How does a small protein hold on to a surface where short nonpolar side chains lie among charges and exposed backbone? That was the problem posed by this site on a VOC domain-containing protein from a flowering plant, where a helix bearing alanines and lysines lay beside a strand and its flanking loops.

The target sequence was: MASNLNPAYAYTVVYVKDVAKSVAFYAKAFGYNVRRLDQSHRWGELESGHTTIAFTPEHQRETDEKSGSVQKPVGPKERQQVEVCFAFADVDAAYKTAVESGAVPVSPPEDKEWGQRVGYVRDIDGIVVRLGSYVKEPSSSH

The starting binder, a miniprotein of 64 residues, was: QPRFLDAEEIVELYLAYLKENGTDEDYQAVKKLADKGDYNLAFMAIFQIGVEEKYGVSLEDLLQ

All structures and binding changes here came from computational modelling, and none was measured. In the starting model, the binder's N-terminal loop ran along target residues Arg36 to Gln39, its third helix faced the target helix, and its fifth helix reached the target loop around Gln39. Each mutant was compared with the template, meaning the best design up to that point.

Leu5 to Ala with Glu53 to Leu in the binder was expected to lower affinity sharply. Leu5 had rested against target Gln39 and shared a backbone hydrogen bond with target Leu37, while Glu53 had formed a salt bridge with target Lys21. The mutant could not be placed reliably on the target, and either mutation might have been responsible.

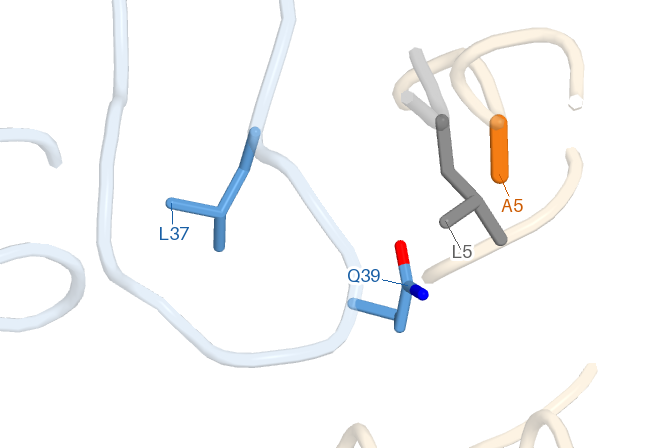
Leu5 to Ala is overlaid on the template's pose near target Leu37 and Gln39, with the old side chain gray, the new one orange and target residues blue. The close-ups each come from a single predicted structure, whose polar contacts are dashed; a bond that most other predictions lack is treated as absent in the text.

Scoring Met44 to Val suggested much better binding. On the third helix, methionine had touched target Ala27 and Lys28, whereas valine sat against Ala24 and Lys28. A compact side chain probably fitted better between the two helices, even though binder Leu5 and Asn40 each gave up some contact. This mutant became the template.

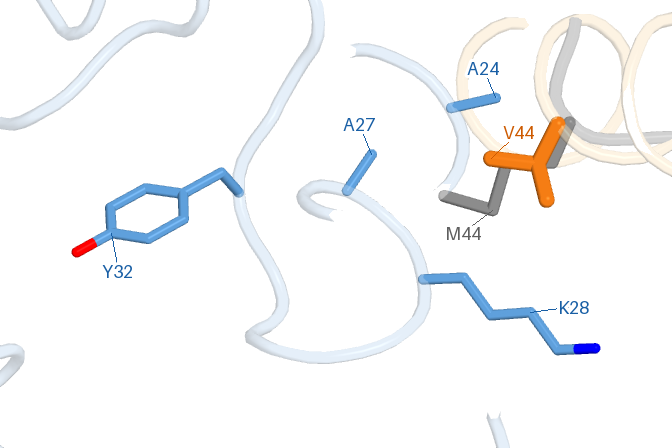
Met44 to Val is shown with target Ala24, Ala27, Lys28 and Tyr32.

For predicted binding, Phe47 to Val was inconsequential. The ring had reached from the third helix to target Ala20 and His41, and valine instead met target Ala20, Lys21 and Ala24. One patch of packing seemed to compensate for the other, and the template kept Phe47.

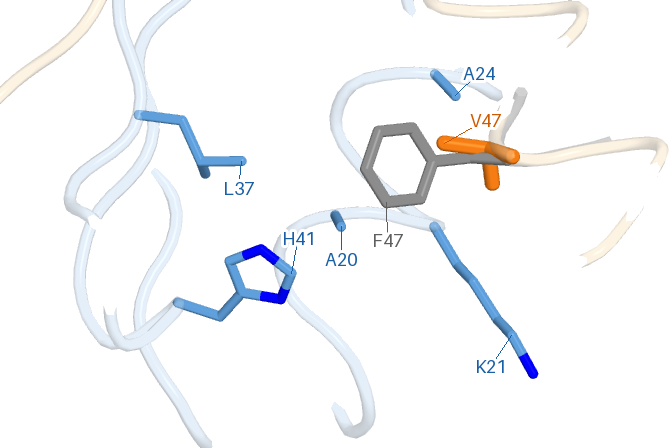
Phe47 to Val is shown with target Ala20, Lys21, Ala24 and His41.

Asn40 to Ile, also on the third helix, was expected to lower affinity. Asparagine had hydrogen-bonded to the backbone of target Tyr32 and Val34. Isoleucine lay against target Asn33 and Val34 but had no polar group to offer that backbone, which probably explained the loss.

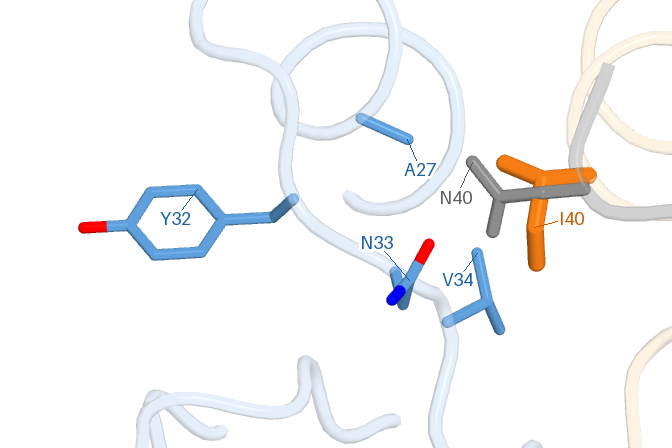
Asn40 to Ile is shown with target Tyr32, Asn33 and Val34.

Scoring Arg3 to Tyr with Val44 to Leu suggested far poorer binding. Arg3 had held target Gln39 through its own backbone, and Val44 had nestled against target Ala24 and Lys28. No trustworthy arrangement emerged for the mutant. The longer leucine may have crowded the target helix, but its effect could not be separated from the tyrosine's.

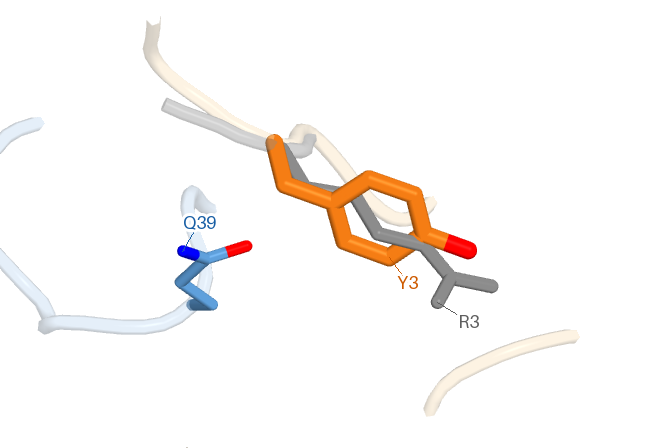
Arg3 to Tyr is shown with target Gln39.

For predicted binding, Phe47 to Val together with Gln48 to Glu was beneficial. Val47 again met target Ala20, Lys21 and Ala24, while Glu48 replaced glutamine's hydrogen bond to target Lys28 with a salt bridge. Since Val47 alone had made little difference, the charge pair was the likely source of the gain. Both mutations entered the template.

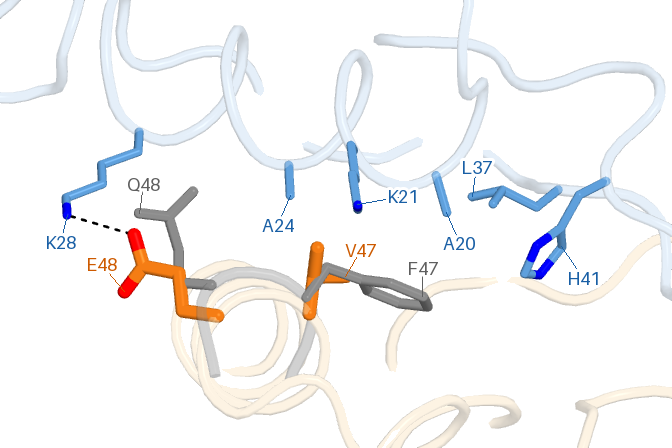
Phe47 to Val and Gln48 to Glu are shown with target Ala20, Lys21, Ala24 and Lys28.

The combination of Gln1 to Ser, Asp6 to Thr, Ala42 to Gly and Val47 to Ile was expected to lower affinity greatly. Of the original residues, only Val47 had been in firm contact with the target, and the mutant's position remained uncertain. Glycine might have loosened the third helix, or isoleucine might have fitted awkwardly, although size alone was a poor explanation where phenylalanine had been tolerated.

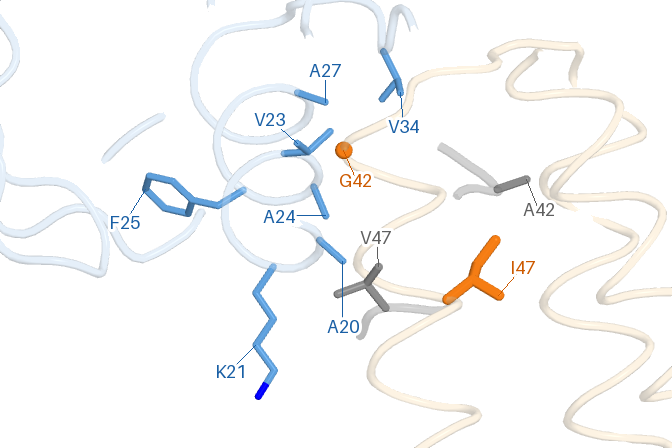
Val47 to Ile and Ala42 to Gly are overlaid on the template's pose near target Ala20, Lys21, Ala24 and Val34.

Scoring Arg3 to Asn with Phe4 to Asn suggested much poorer binding. Asn3 preserved the backbone pairing with target Gln39 and added a side-chain hydrogen bond. Phe4, however, had spread across target Arg36, Leu37, Asp38 and Trp43, and Asn4 reached only Arg36. Losing that broad aromatic contact seemed the likelier cause.

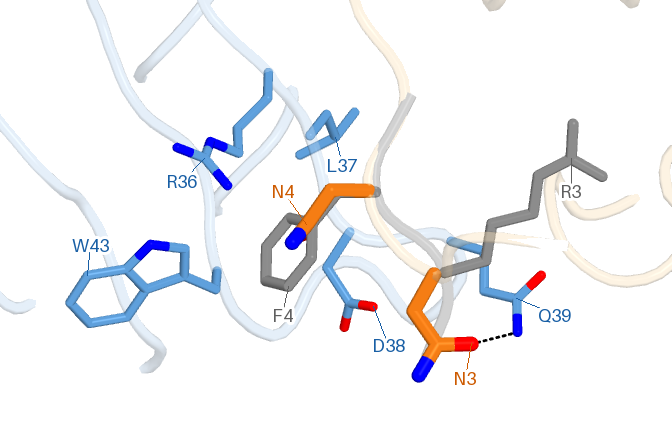
Phe4 to Asn and Arg3 to Asn are shown with target Arg36 through Gln39 and Trp43.

For predicted binding, Asn40 to Tyr was very harmful. The ring leaned on target Asn33 and Val34 without reproducing asparagine's hydrogen bonds to them. Binder Ala7 also parted from target Val34, and binder Val44 from target Lys28, suggesting that the added bulk disturbed the surrounding fit.

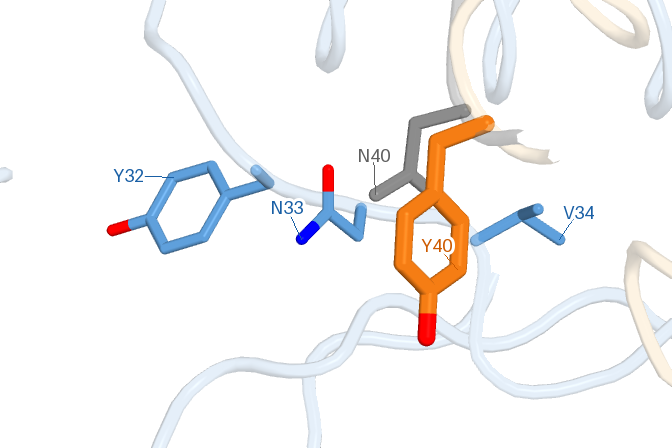
Asn40 to Tyr is shown with target Tyr32, Asn33 and Val34.

Pro2 to Asn with Phe43 to Tyr was expected to leave affinity essentially intact. Where proline had only grazed the target, Asn2 hydrogen-bonded to target Asp38. On the third helix, Tyr43 retained the ring's contacts with target Val23, Ala24, Val34 and Leu37 and bonded to the backbone of target Ala20. The new bonds perhaps only repaid the cost of shedding water, and neither mutation was kept.

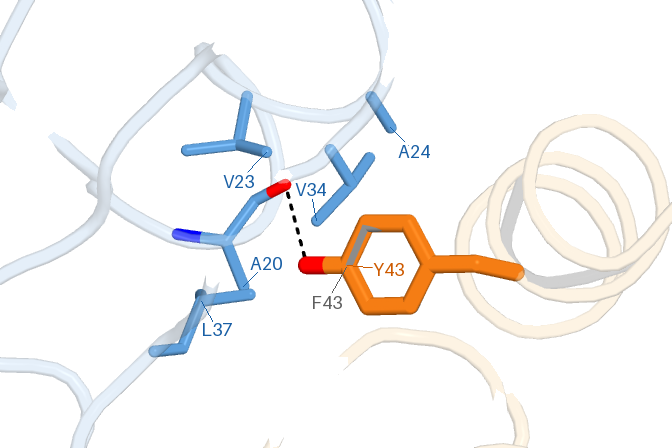
Phe43 to Tyr is shown with target Ala20, Val23, Ala24, Val34 and Leu37.

Scoring Ala7 to Tyr, Asn40 to Ile, Phe43 to Trp and Val44 to Trp together suggested far poorer binding. The original residues had fitted around target Val34 and the adjacent helix, and no dependable complex was modelled after their replacement. The larger rings plausibly overfilled that space, and Ile40 had already been unfavorable alone.

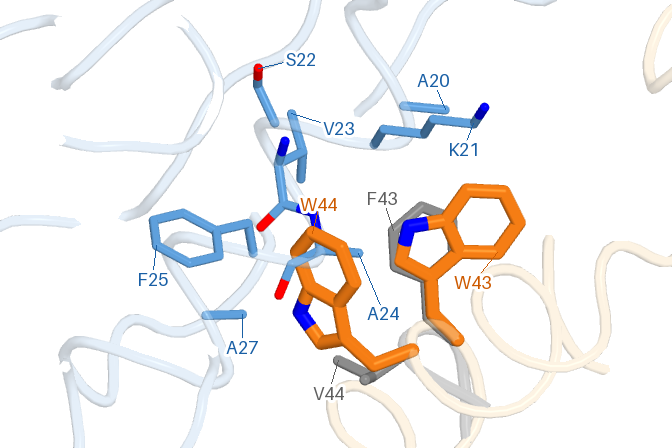
Phe43 to Trp and Val44 to Trp are overlaid on the template's pose near target Ala20, Val23, Ala24 and Ala27.

For predicted binding, the set of Asp6 to Thr, Val11 to Leu, Phe43 to Asp and Asp61 to Glu was severely harmful. Only Phe43 had been substantially engaged, covering target Val23, Ala24, Val34 and Leu37. Putting a carboxylate on that nonpolar patch was the most plausible cause, though the mutant had no reliable placement to confirm it.

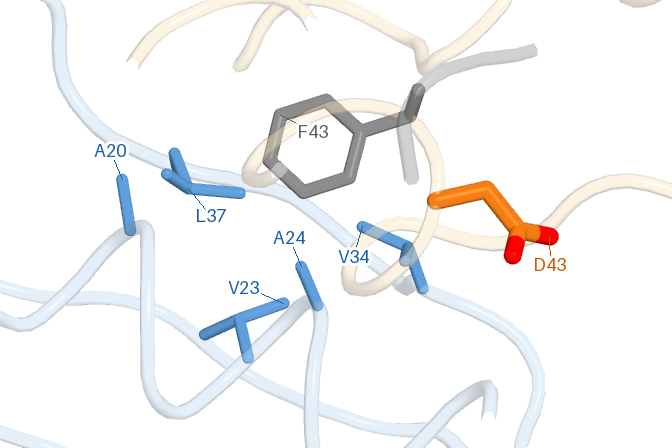
Phe43 to Asp is overlaid on the template's pose near target Val23, Ala24, Val34 and Leu37.

Arg3 to Ser with Glu60 to Thr was expected to lower affinity. Ser3 maintained the backbone pairing with target Gln39. On the fifth helix, Thr60 hydrogen-bonded to the backbone of that same glutamine, against which Glu60 had rested. These contacts did not explain the decline.

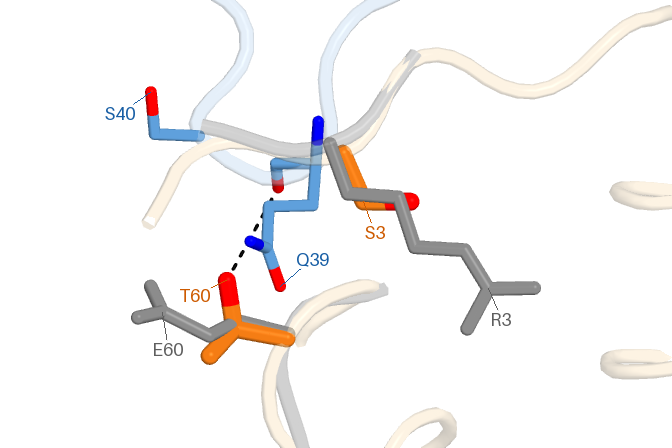
Arg3 to Ser and Glu60 to Thr are shown with target Gln39 and Ser40.

Scoring Pro2 to Trp, Phe4 to Ser, Ile10 to Leu and Glu48 to Asp suggested poorer binding. Trp2 gained a hydrogen bond to target Asp38, and Leu10 stayed on target Leu37. Asp48 kept the salt bridge to target Lys28 but lost the packing, while Ser4 no longer reached target Leu37 or Trp43. The missing ring was again a reasonable suspect, though it was not tested alone.

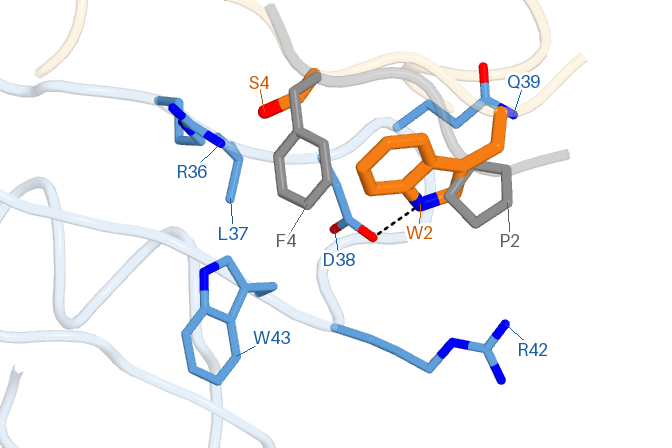
Phe4 to Ser and Pro2 to Trp are shown with target Arg36 through Gln39 and Trp43.

For predicted binding, the combination of Asn21 to Lys, Leu41 to Met, Phe43 to Tyr and Glu60 to Ala was beneficial. Binder Lys21 made no lasting contact, and Met41 only brushed target Lys28. Tyr43 added its bond to the backbone of target Ala20, and Ala60 stayed against target Gln39 while gaining a backbone pairing with it. No single mutation could be credited, particularly as Tyr43 had appeared earlier in a neutral mutant. All four entered the template.

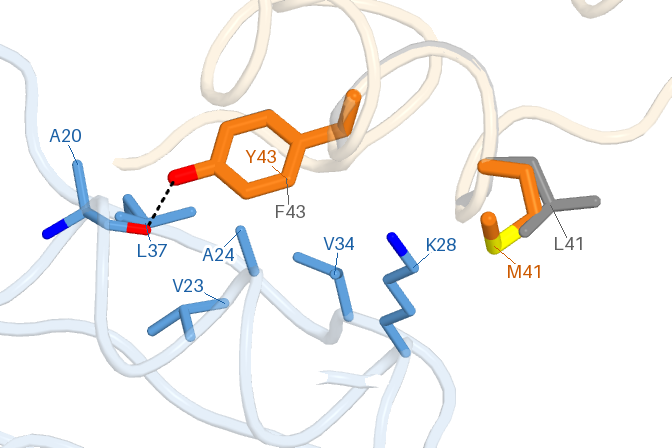
Phe43 to Tyr and Leu41 to Met are shown with target Ala20, Val23, Lys28, Val34 and Leu37.

Asn40 to His with Glu48 to Lys was expected to lower affinity steeply. Histidine retained the hydrogen bond to the backbone of target Val34 but lost the one to target Asn33. Lys48 put a positive charge beside target Lys28 where a salt bridge had been, so repulsion probably contributed.

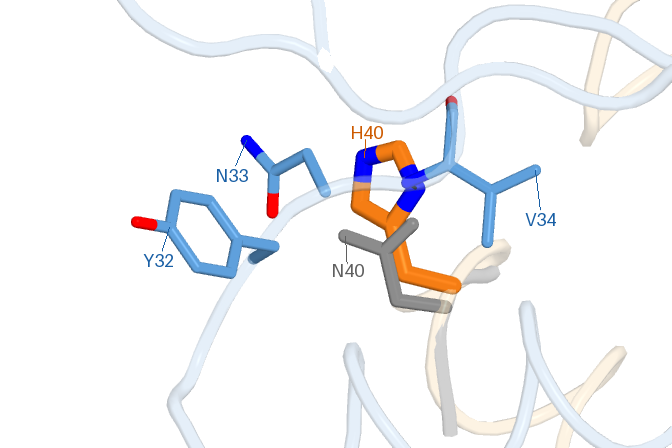
Asn40 to His is shown with target Tyr32, Asn33 and Val34.

Scoring Ala60 to Ser suggested unchanged binding. Serine kept the backbone pairing with target Gln39 and exchanged alanine's packing for another hydrogen bond to that backbone. The trade appeared to be even, and the template retained Ala60.

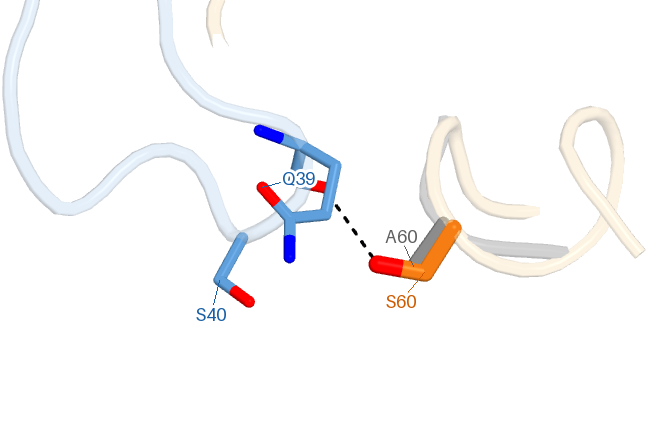
Ala60 to Ser is shown with target Gln39 and Ser40.

For predicted binding, Asp6 to Thr with Ala60 to Glu was inconsequential. Thr6, like aspartate, only skimmed target Arg36 and Arg35. Glu60 lay against target Gln39 and Ser40 without the backbone pairing, and binder Leu5 regained contact with Gln39. That pairing therefore seemed dispensable, and the template was left as it stood.

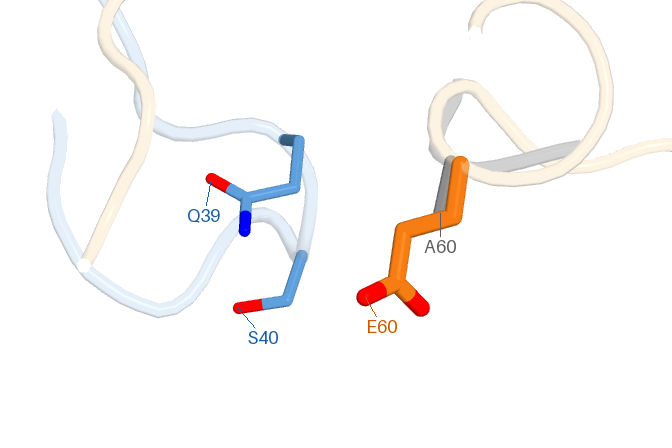
Ala60 to Glu is shown with target Gln39 and Ser40.

The best design overall carried Asn21 to Lys, Leu41 to Met, Phe43 to Tyr, Met44 to Val, Phe47 to Val, Gln48 to Glu and Glu60 to Ala. Its interface was confidently modelled, and its predicted binding was far better than that of the starting design.

Its sequence was: QPRFLDAEEIVELYLAYLKEKGTDEDYQAVKKLADKGDYNMAYVAIVEIGVEEKYGVSLADLLQ

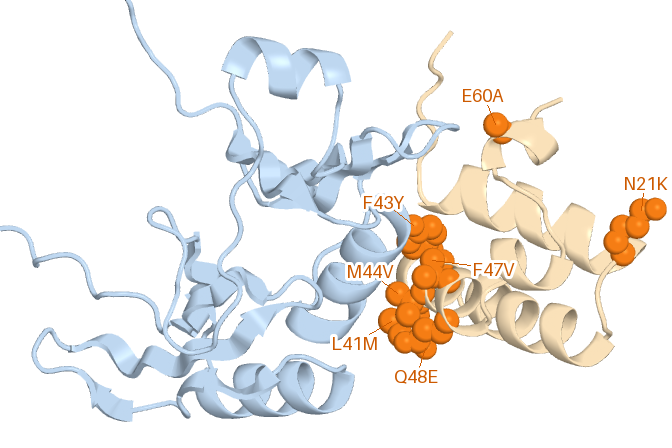
The whole final complex is shown with the target pale blue, the binder pale orange and the side chains that differ from the start as orange spheres.

So what did this target want from a binder? Along the binder's third helix, the predictions favored phenylalanine or tyrosine at position 43 over the target's nonpolar patch, a compact valine at 44, and valine or phenylalanine at 47. On either side of that core they favored Asn40, hydrogen-bonded to the target loop around Asn33, and Glu48, paired with target Lys28. In the binder's N-terminal loop, they favored an aromatic Phe4 and backbone pairing from positions 3 and 5. Keeping Arg3, Leu5 and the Glu53 salt bridge to target Lys21 also looked prudent, although the evidence for these, as for Phe4, came only from combined mutations. Binder position 60 accepted alanine, serine or glutamate.

The predictions disfavored replacing the amide at binder position 40. They also ran against mutants with a small polar residue at 4, a negative charge at 43, extra bulk at 44, or a positive charge at 48 facing the target's lysine.